Substitutions in a minibinder against a Duganella DUF3617 family protein

The target, a DUF3617 family protein from Duganella: MFYRAIPAALSALLFCSAHAYAAEVVPPQRASGLWKVTPEHSPFSWEICVQADKDRIIEDDVWAGFERECVLESQQKEGAAYRYTAVCDKTTRLSLSMSGDFASAYKIEFSTTYPGLGGKMETQQDTLTGRFAGACPAAIPPGAKQMTRGPLIKSPYGQR

The starting minibinder, 80 residues long: MKKEKKKEIIEALEELKELFKDKKVRSKNFGAKSFLKEYVDELEEELDEEDDDDDDDDDIEENLDMLKEALEFLLKIINQ

This is the structural model for those sequences.
């Protein structure tokens, strides 16, 4: 008659602890191959040769070219969409949403919010559309980007 | 003439690099605009290769013309 307090309390604590370690949310993975990436509000577009196990779609599509110090705030799946927020370079909040199958097409909608003139917060928005374009040609090795009307950008894979 | 074109390219490159120091420019340059820095870095490397002792004038001038057009295009994009 003296077992009531110990087993119930221990079981409840163990079950509560287990819920804290749910599966990790990670960015979507693009299929290996050539992807044509088109921004909505820029004449720049590019083709990137993706190797799925080395790809970092946020770094390669969104950060590419700038070293950024981004501190993750949150990431989550909301239905079919992946959402990510971070504070980059101490002052700029990046918010993005990714959708699509990442085998034939995807879309990245993002915004940045940062202090402008007089400390008033300003927001910029854009959308990237990715479309699968088949096998990578020899001229575009894994991780490299061929800019439309521009140079071949070297692969970051050996540096990360 | 080649020195004149190269000087124009160096000046455009320096202007772009100064713009990239601006916090507001950096905050605006995500997505397609992020590639402006990679683009400039790759063009700078191509310009350094043009300083080889290679004497093929036609190839050098074509590369400088292409670099100049690319840099002018980038300046238009950034100033929008």
């Amino acid at each position: 008659m003296f077992y009531r307090a110990i087993p119930a309390a221990l079981s409840a604590l163990l079950f509560c602890s287990a819920h804290a370690y749910a599966a990790e949310v990670v960015p979507p993975q693009r299929a290996s191959g050539l992807w044509k990436v088109t921004p909505e509000h820029s004449p720049f577009s590019w083709e990137i040769c993706v190797q799925a196990d080395k790809d970092r779609i946020i770094e390669d599509d969104v950060w590419a070219g700038f070293e950024r110090e981004c501190v993750l705030e949150s990431q989550q799946k909301e239905g079919a969409a992946y959402r990510y927020t971070a504070v980059c370079d101490k002052t700029t909040r990046l918010s993005l949403s990714m959708s699509g199958d990442f085998a034939s097409a995807y879309k990245i909608e993002f915004s940045t919010t940062y202090p402008g003139l007089g400390g008033k917060m300003e927001t910029q928005q854009d959308t990237l559309t990715g479309r699968f374009a088949g096998a990578c040609p020899a001229a575009i090795p894994p991780g490299a980007k061929q800019m439309t009307r521009g140079p071949l950008i070297k692969s970051p894979y050996g540096q990360r | 003439m080649k020195k004149e074109k190269k000087k124009e390219i160096i000046e455009a490159l320096e202007e772009l690099k100064e713009l990239f120091k601006d916090k507001k420019v950096r905050s605006k340059n995500f997505g397609a605009k992020s590639f402006l820095k990679e683009y400039v870095d790759e063009l700078e490397e191509e310009l350094d290769e043009e300083d080889d002792d290679d004497d093929d004038d036609d190839d050098i001038e074509e590369n400088l013309d292409m670099l100049k057009e690319a840099l002018e295009f980038l300046l238009k994009i950034i100033n929008q």

The site on the target combined strand residues such as Pro39, Trp46, Phe110 and Lys145 with a short helix at Asp60 to Trp63 and loops carrying Phe44, Phe66 and the stretch from Met147 to Lys154. All structures and outcomes here were computed, not measured, with each verdict resting on a score for the predicted interface. The starting design, the first running best, could not be placed reliably on the target.

Variant 1. Aspartate went in place of Phe20 in binder helix 1, where no contacts could yet be assigned. The variant was inferior by the score. Its placement stayed uncertain, so contacts offered no explanation.

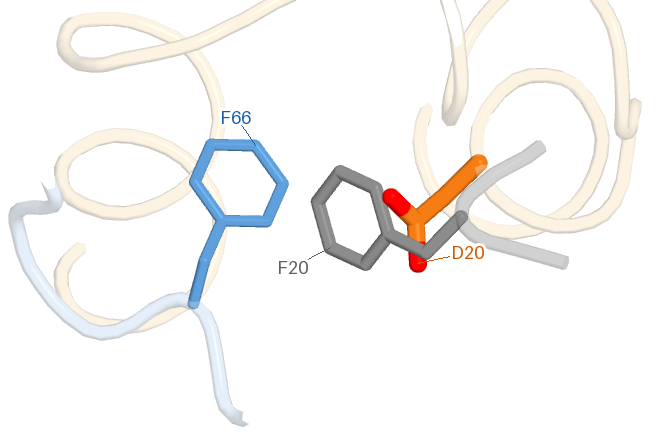
Aspartate in place of Phe20 near target Phe66, with the old side chain gray, the new one orange and target residues blue. Each close-up shows one of several predicted models, with close polar atoms joined by dashes; only those that persist from model to model count as bonds in the text.

Variant 2. Binder helix 3 received tyrosine in place of Ser34, which had no assignable partners. By the score this was inferior to the start, and the added aromatic ring brought no dependable pose.

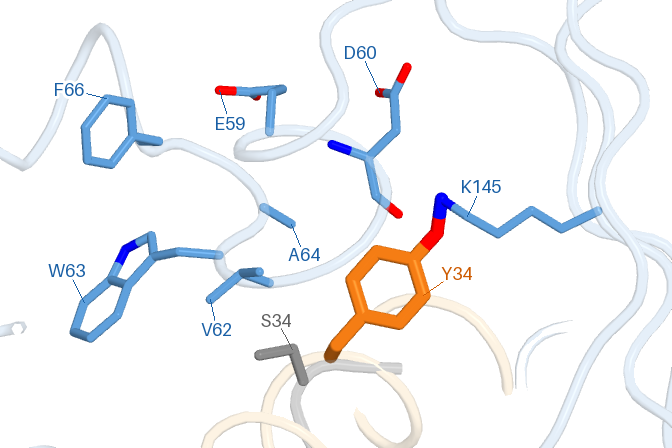
Tyrosine in place of Ser34, with target residues including Trp63, Ala64 and Phe66.

Variant 3. The substitution was isoleucine in place of Glu42, another helix 3 residue of unknown contacts. The score was essentially unchanged and the pose still unresolved, so the start remained the running best.

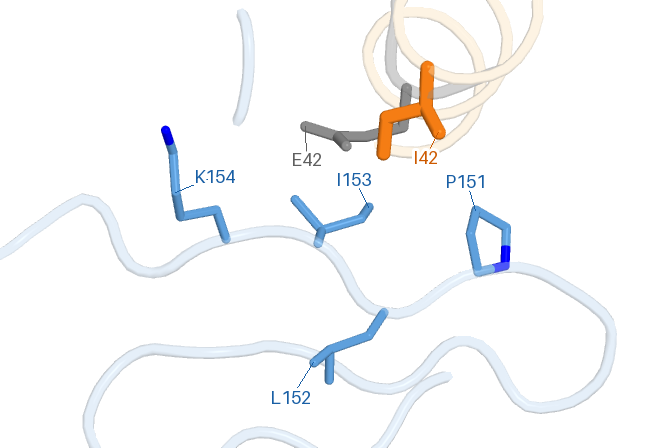
Isoleucine in place of Glu42, beside target Pro151 through Lys154.

Variant 4. This combined methionine in place of Arg26 in helix 2 with methionine in place of Glu42 and tyrosine in place of Glu45 in helix 3, none with defined contacts. The set proved inferior by the score. With no reliable complex, no single substitution could be blamed.

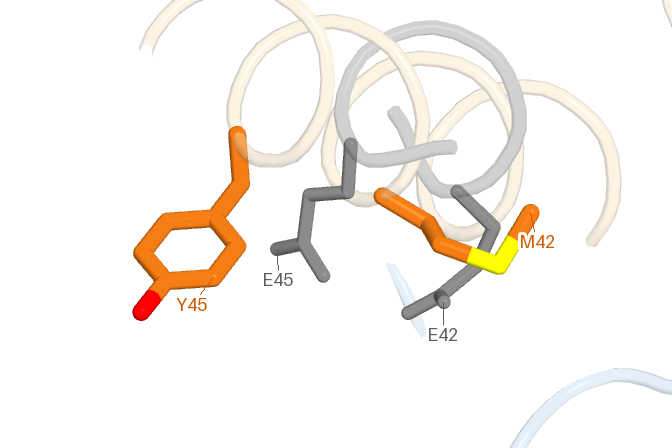
Methionine in place of Glu42 and tyrosine in place of Glu45, with the old binder laid onto the new pose.

Variant 5. Proline went in place of Lys23 in helix 2, whose partners were likewise undefined. The variant was superior by the score and became the running best. The binder now had a credible pose, although Pro23 made no consistent contact with the target. Proline restricts the backbone, so it may have helped position the residues that followed.

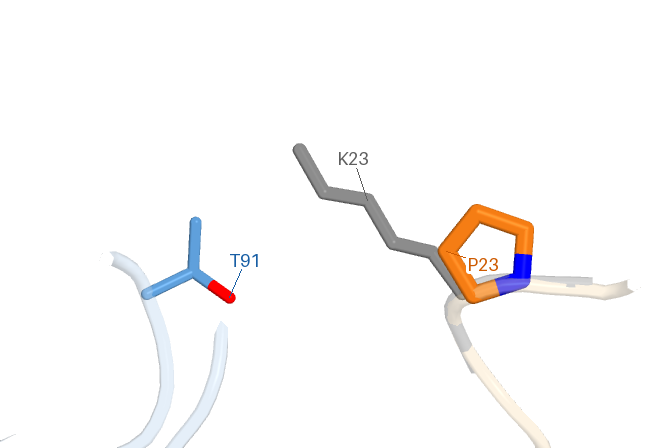
Proline in place of Lys23, with target Thr91.

Variant 6. Helix 3 took valine in place of Phe35, which had rested against target Met147. Superior by the score, this substitution was carried forward. Val35 touched target Trp46, Lys145 and Met147, and binder Leu43 reached target Pro151, while binder Ser27 lost a backbone hydrogen bond to target Thr112. The smaller hydrophobic side chain probably let the helix sit more snugly.

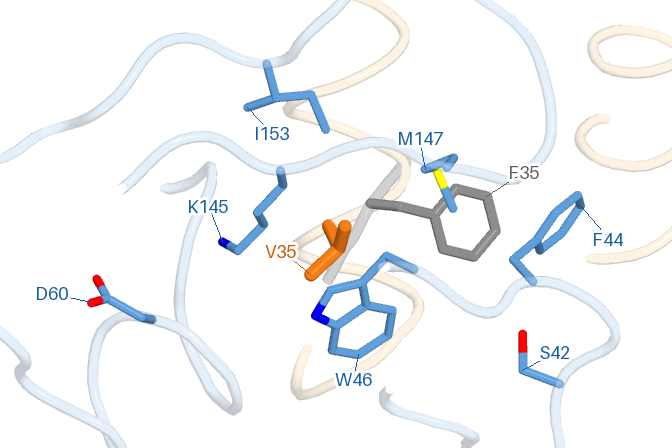
Valine in place of Phe35, with target residues including Trp46, Lys145 and Met147.

Variant 7. Tyrosine was tried in place of Ala32, a helix 3 residue lying against target Pro39. It was inferior to the running best by the score. Tyr32 added target Ser42 and Phe44 to that contact, but binder Asn29 lost target Phe66 and a backbone hydrogen bond to target Arg68, and binder Phe30 lost target Thr92. The bulky ring seemed to gain its contacts by displacing the neighboring loop.

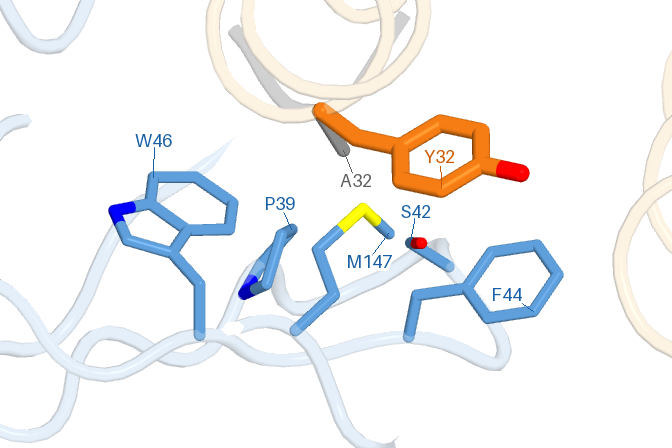
Tyrosine in place of Ala32, with target residues including Pro39, Ser42 and Phe44.

Variant 8. Methionine went in place of Phe73 in helix 4, where the ring had covered target Ser42, Pro43 and Phe44. The score marked this variant as inferior. Met73 kept all but Pro43. Binder Ser27 regained its backbone hydrogen bond, but binder Val35, Leu43 and Met66 lost target Lys145, Pro151 and Met147, respectively. A flat, rigid ring may have braced this edge better than a flexible chain.

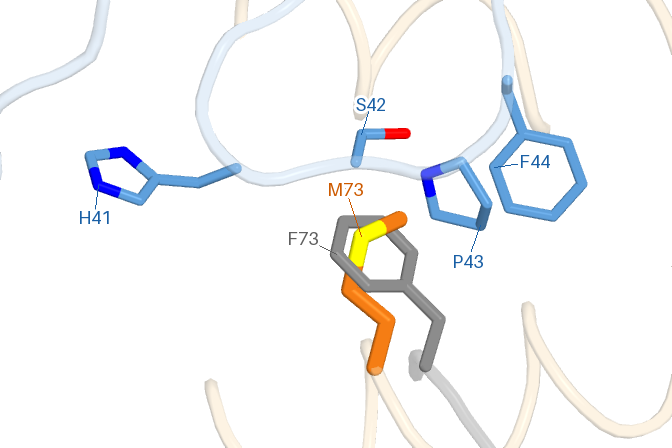
Methionine in place of Phe73, beside target His41 through Phe44.

Variant 9. This variant had valine in place of Phe20, serine in place of Asn63 and threonine in place of Phe73. Phe20 had leaned on target Phe66, while in helix 4 Asn63 had grazed target Arg149 to Pro151 and Phe73 had covered target Ser42 to Phe44. The result was far inferior by the score. The binder could no longer be placed reliably, perhaps because two aromatic contacts went at once, though the serine may also have contributed.

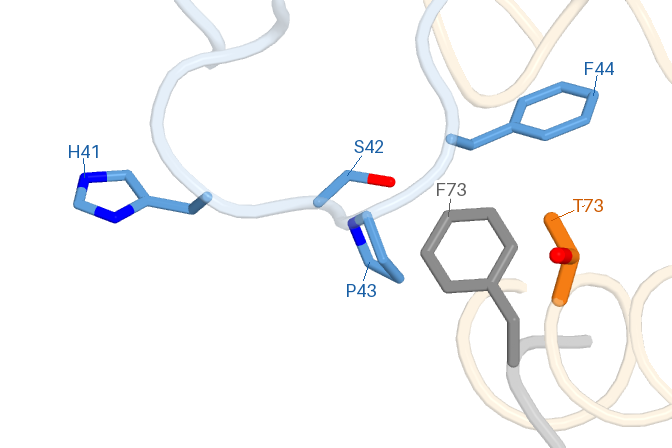
Threonine in place of Phe73, beside target His41 through Phe44.

Variant 10. Valine in place of Phe20 was next tried alone, removing the helix 1 ring that met target Phe66. It was inferior by the score, though less so than the triple substitution. Val20 only brushed Phe66, probably being too short. Binder Ser34 switched its hydrogen bond from the backbone of target Ala64 to target Arg68, and binder Glu69 gained target Pro43, but binder Lys28 and Val35 lost target Gln124 and Lys145, respectively.

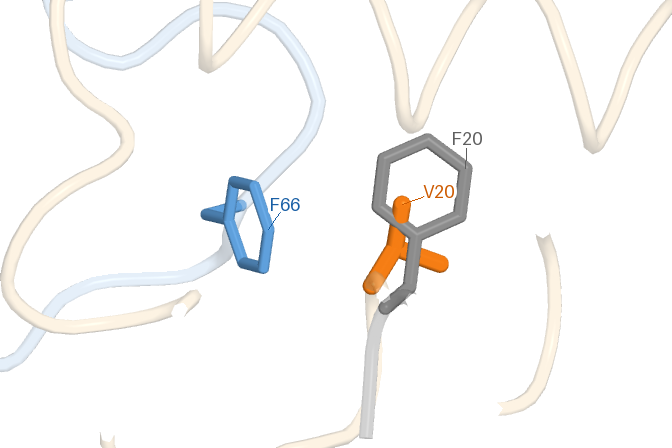
Valine in place of Phe20, with target Phe66.

Variant 11. Helix 4 received isoleucine in place of Ala70, which had scarcely reached target Phe44. This was superior by the score and became the running best. Ile70 lay against Phe44, likely filling space that alanine had left open. Binder Asn29 left target Phe66 and Arg68 for Phe110, binder Gly31 gained a backbone hydrogen bond to target Asp126, and binder Lys33 met target Phe66, while binder Phe30 lost target Val62.

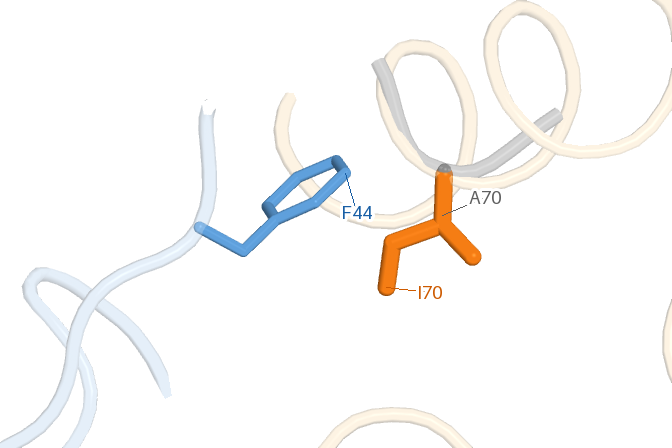
Isoleucine in place of Ala70, with target Phe44.

Variant 12. Isoleucine went in place of Met66, a helix 4 residue spanning target Phe44, Met147 and Arg149. By the score, the variant was inferior. Ile66 kept only Arg149, and binder Glu42 lost target Pro151, although binder Glu62 gained a salt bridge to target Arg149. The shorter, branched side chain apparently lacked methionine's reach toward the hydrophobic partners.

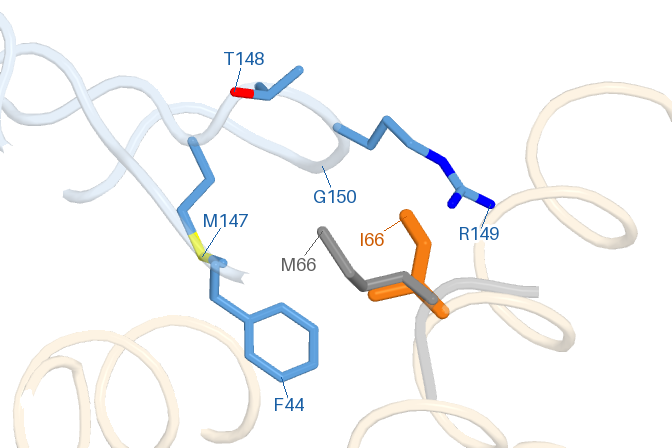
Isoleucine in place of Met66, with target Phe44 and Met147 through Gly150.

Variant 13. The loop before helix 3 took phenylalanine in place of Gly31, whose backbone had hydrogen bonded to target Asp126. The variant was far inferior by the score. Phe31 met target Pro39, Ser42 and Trp46, and binder Ser27 and Phe30 gained target Thr112. However, binder Phe20, Asn29 and Ser34 lost target Phe66, Phe110 and Ala64, respectively. Making room for a ring probably forced a less favorable seating.

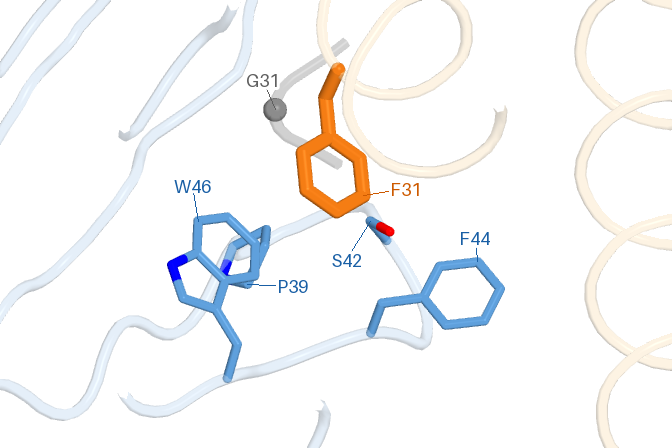
Phenylalanine in place of Gly31, with target Pro39, Ser42, Phe44 and Trp46 and the old binder laid onto the new pose.

Variant 14. Serine went in place of Gln80, the binder's last residue, which had lightly touched target Gln124. The score stayed about level, and the substitution was not kept. Ser80 had no persistent partner, suggesting that the terminus contributed little.

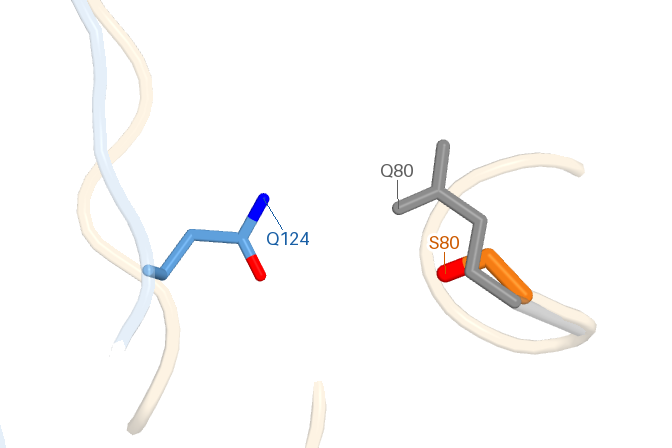
Serine in place of Gln80, with target Gln124.

Variant 15. Helix 3 received valine in place of Ala32, glutamine in place of Glu38 and alanine in place of Glu42. Ala32 had by then touched target Phe44. Glu38 had met target Ala64 and Ile153 and formed a salt bridge with Lys145, while Glu42 had met target Pro151 and Ile153 and formed one with Lys154. The combination was superior by the score and was carried forward. Val32 rested on target Pro39, Gln38 kept its packing and hydrogen bonded to target Lys145, and Ala42 retained target Pro151 and Ile153. Binder Ser27 and Asn29 gained hydrogen bonds to target Thr92 and Gln124, respectively, while binder Asn29, Gly31 and Ser34 gave up contacts with target Phe110, Asp126 and Ala64. The two salt bridges thus seemed dispensable in this setting, but no one substitution could be credited.

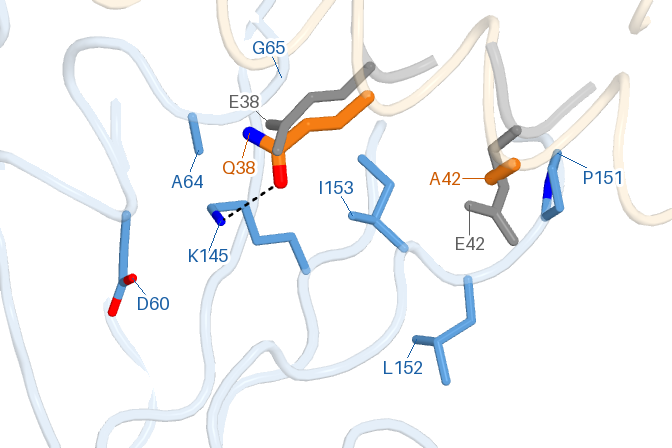
Glutamine in place of Glu38 and alanine in place of Glu42, with target residues including Ala64, Lys145, Pro151 and Ile153.

Variant 16. Phenylalanine in place of Gly31 came with histidine in place of Glu46 in helix 3 and glutamate in place of Asp59 in helix 4. Gly31 had shared a backbone hydrogen bond with target Val62, Glu46 had skimmed target Pro151, and Asp59 had lacked a regular partner. By the score this was far inferior. Phe31 lodged among target Val62, Leu96, Ile108, Phe110 and Leu128, while the other two new residues made no lasting contact. Binder Val32, Met66 and Phe73 gained contacts, but binder Asn29 lost its backbone hydrogen bond to target Gln124, and binder Phe30 and Ser34 lost target Cys88 and Trp63. Given variant 13, disruption of the loop by Phe31 was the likeliest cause.

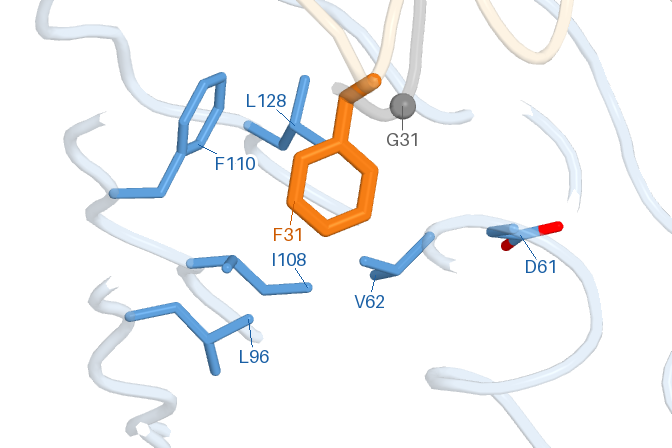
Phenylalanine in place of Gly31, with target residues including Val62, Leu96, Phe110 and Leu128.

The overall best was variant 15, carrying Pro23, Val32, Val35, Gln38, Ala42 and Ile70. It was far superior to the start by the score and had a confidently predicted interface.

Its sequence: MKKEKKKEIIEALEELKELFKDPKVRSKNFGVKSVLKQYVDALEEELDEEDDDDDDDDDIEENLDMLKEILEFLLKIINQ

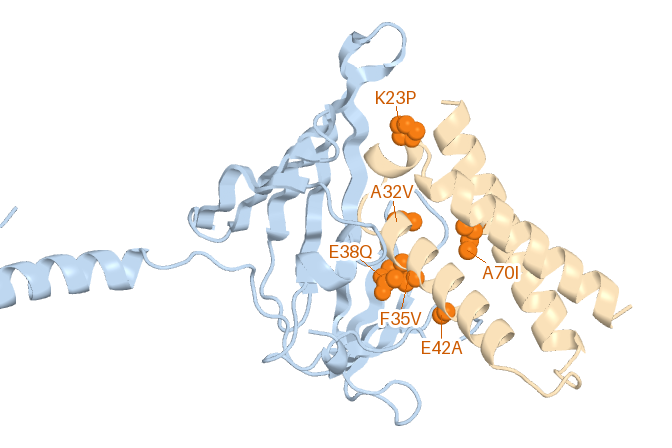
The final complex, with the target pale blue, the binder pale orange and side chains that differ from the start as orange spheres.

The predictions favored a binder that engaged this target mainly through the loop at 28 to 31 and helices 3 and 4. In the loop, binder Phe30, never itself varied, sat among target Val62, Cys88, Leu94 and Phe110, flanked by hydrogen bonds from binder Asn29 and Gly31. Proline at 23 appeared to help indirectly.

In helix 3, the favored residues were a compact valine at 35 against target Trp46 and Met147 and, as a group, valine at 32, neutral polar glutamine at 38 and alanine at 42. Helix 4 did best surrounding target Phe44 with a long methionine at 66, isoleucine at 70 and an aromatic ring at 73, while helix 1 needed the reach of phenylalanine at 20 to meet target Phe66.

The predictions disfavored large rings at binder positions 31 and 32, shortening Met66, and giving up Phe20 or Phe73. Extra contacts at one residue were a poor guide when they came at the expense of the loop's fit.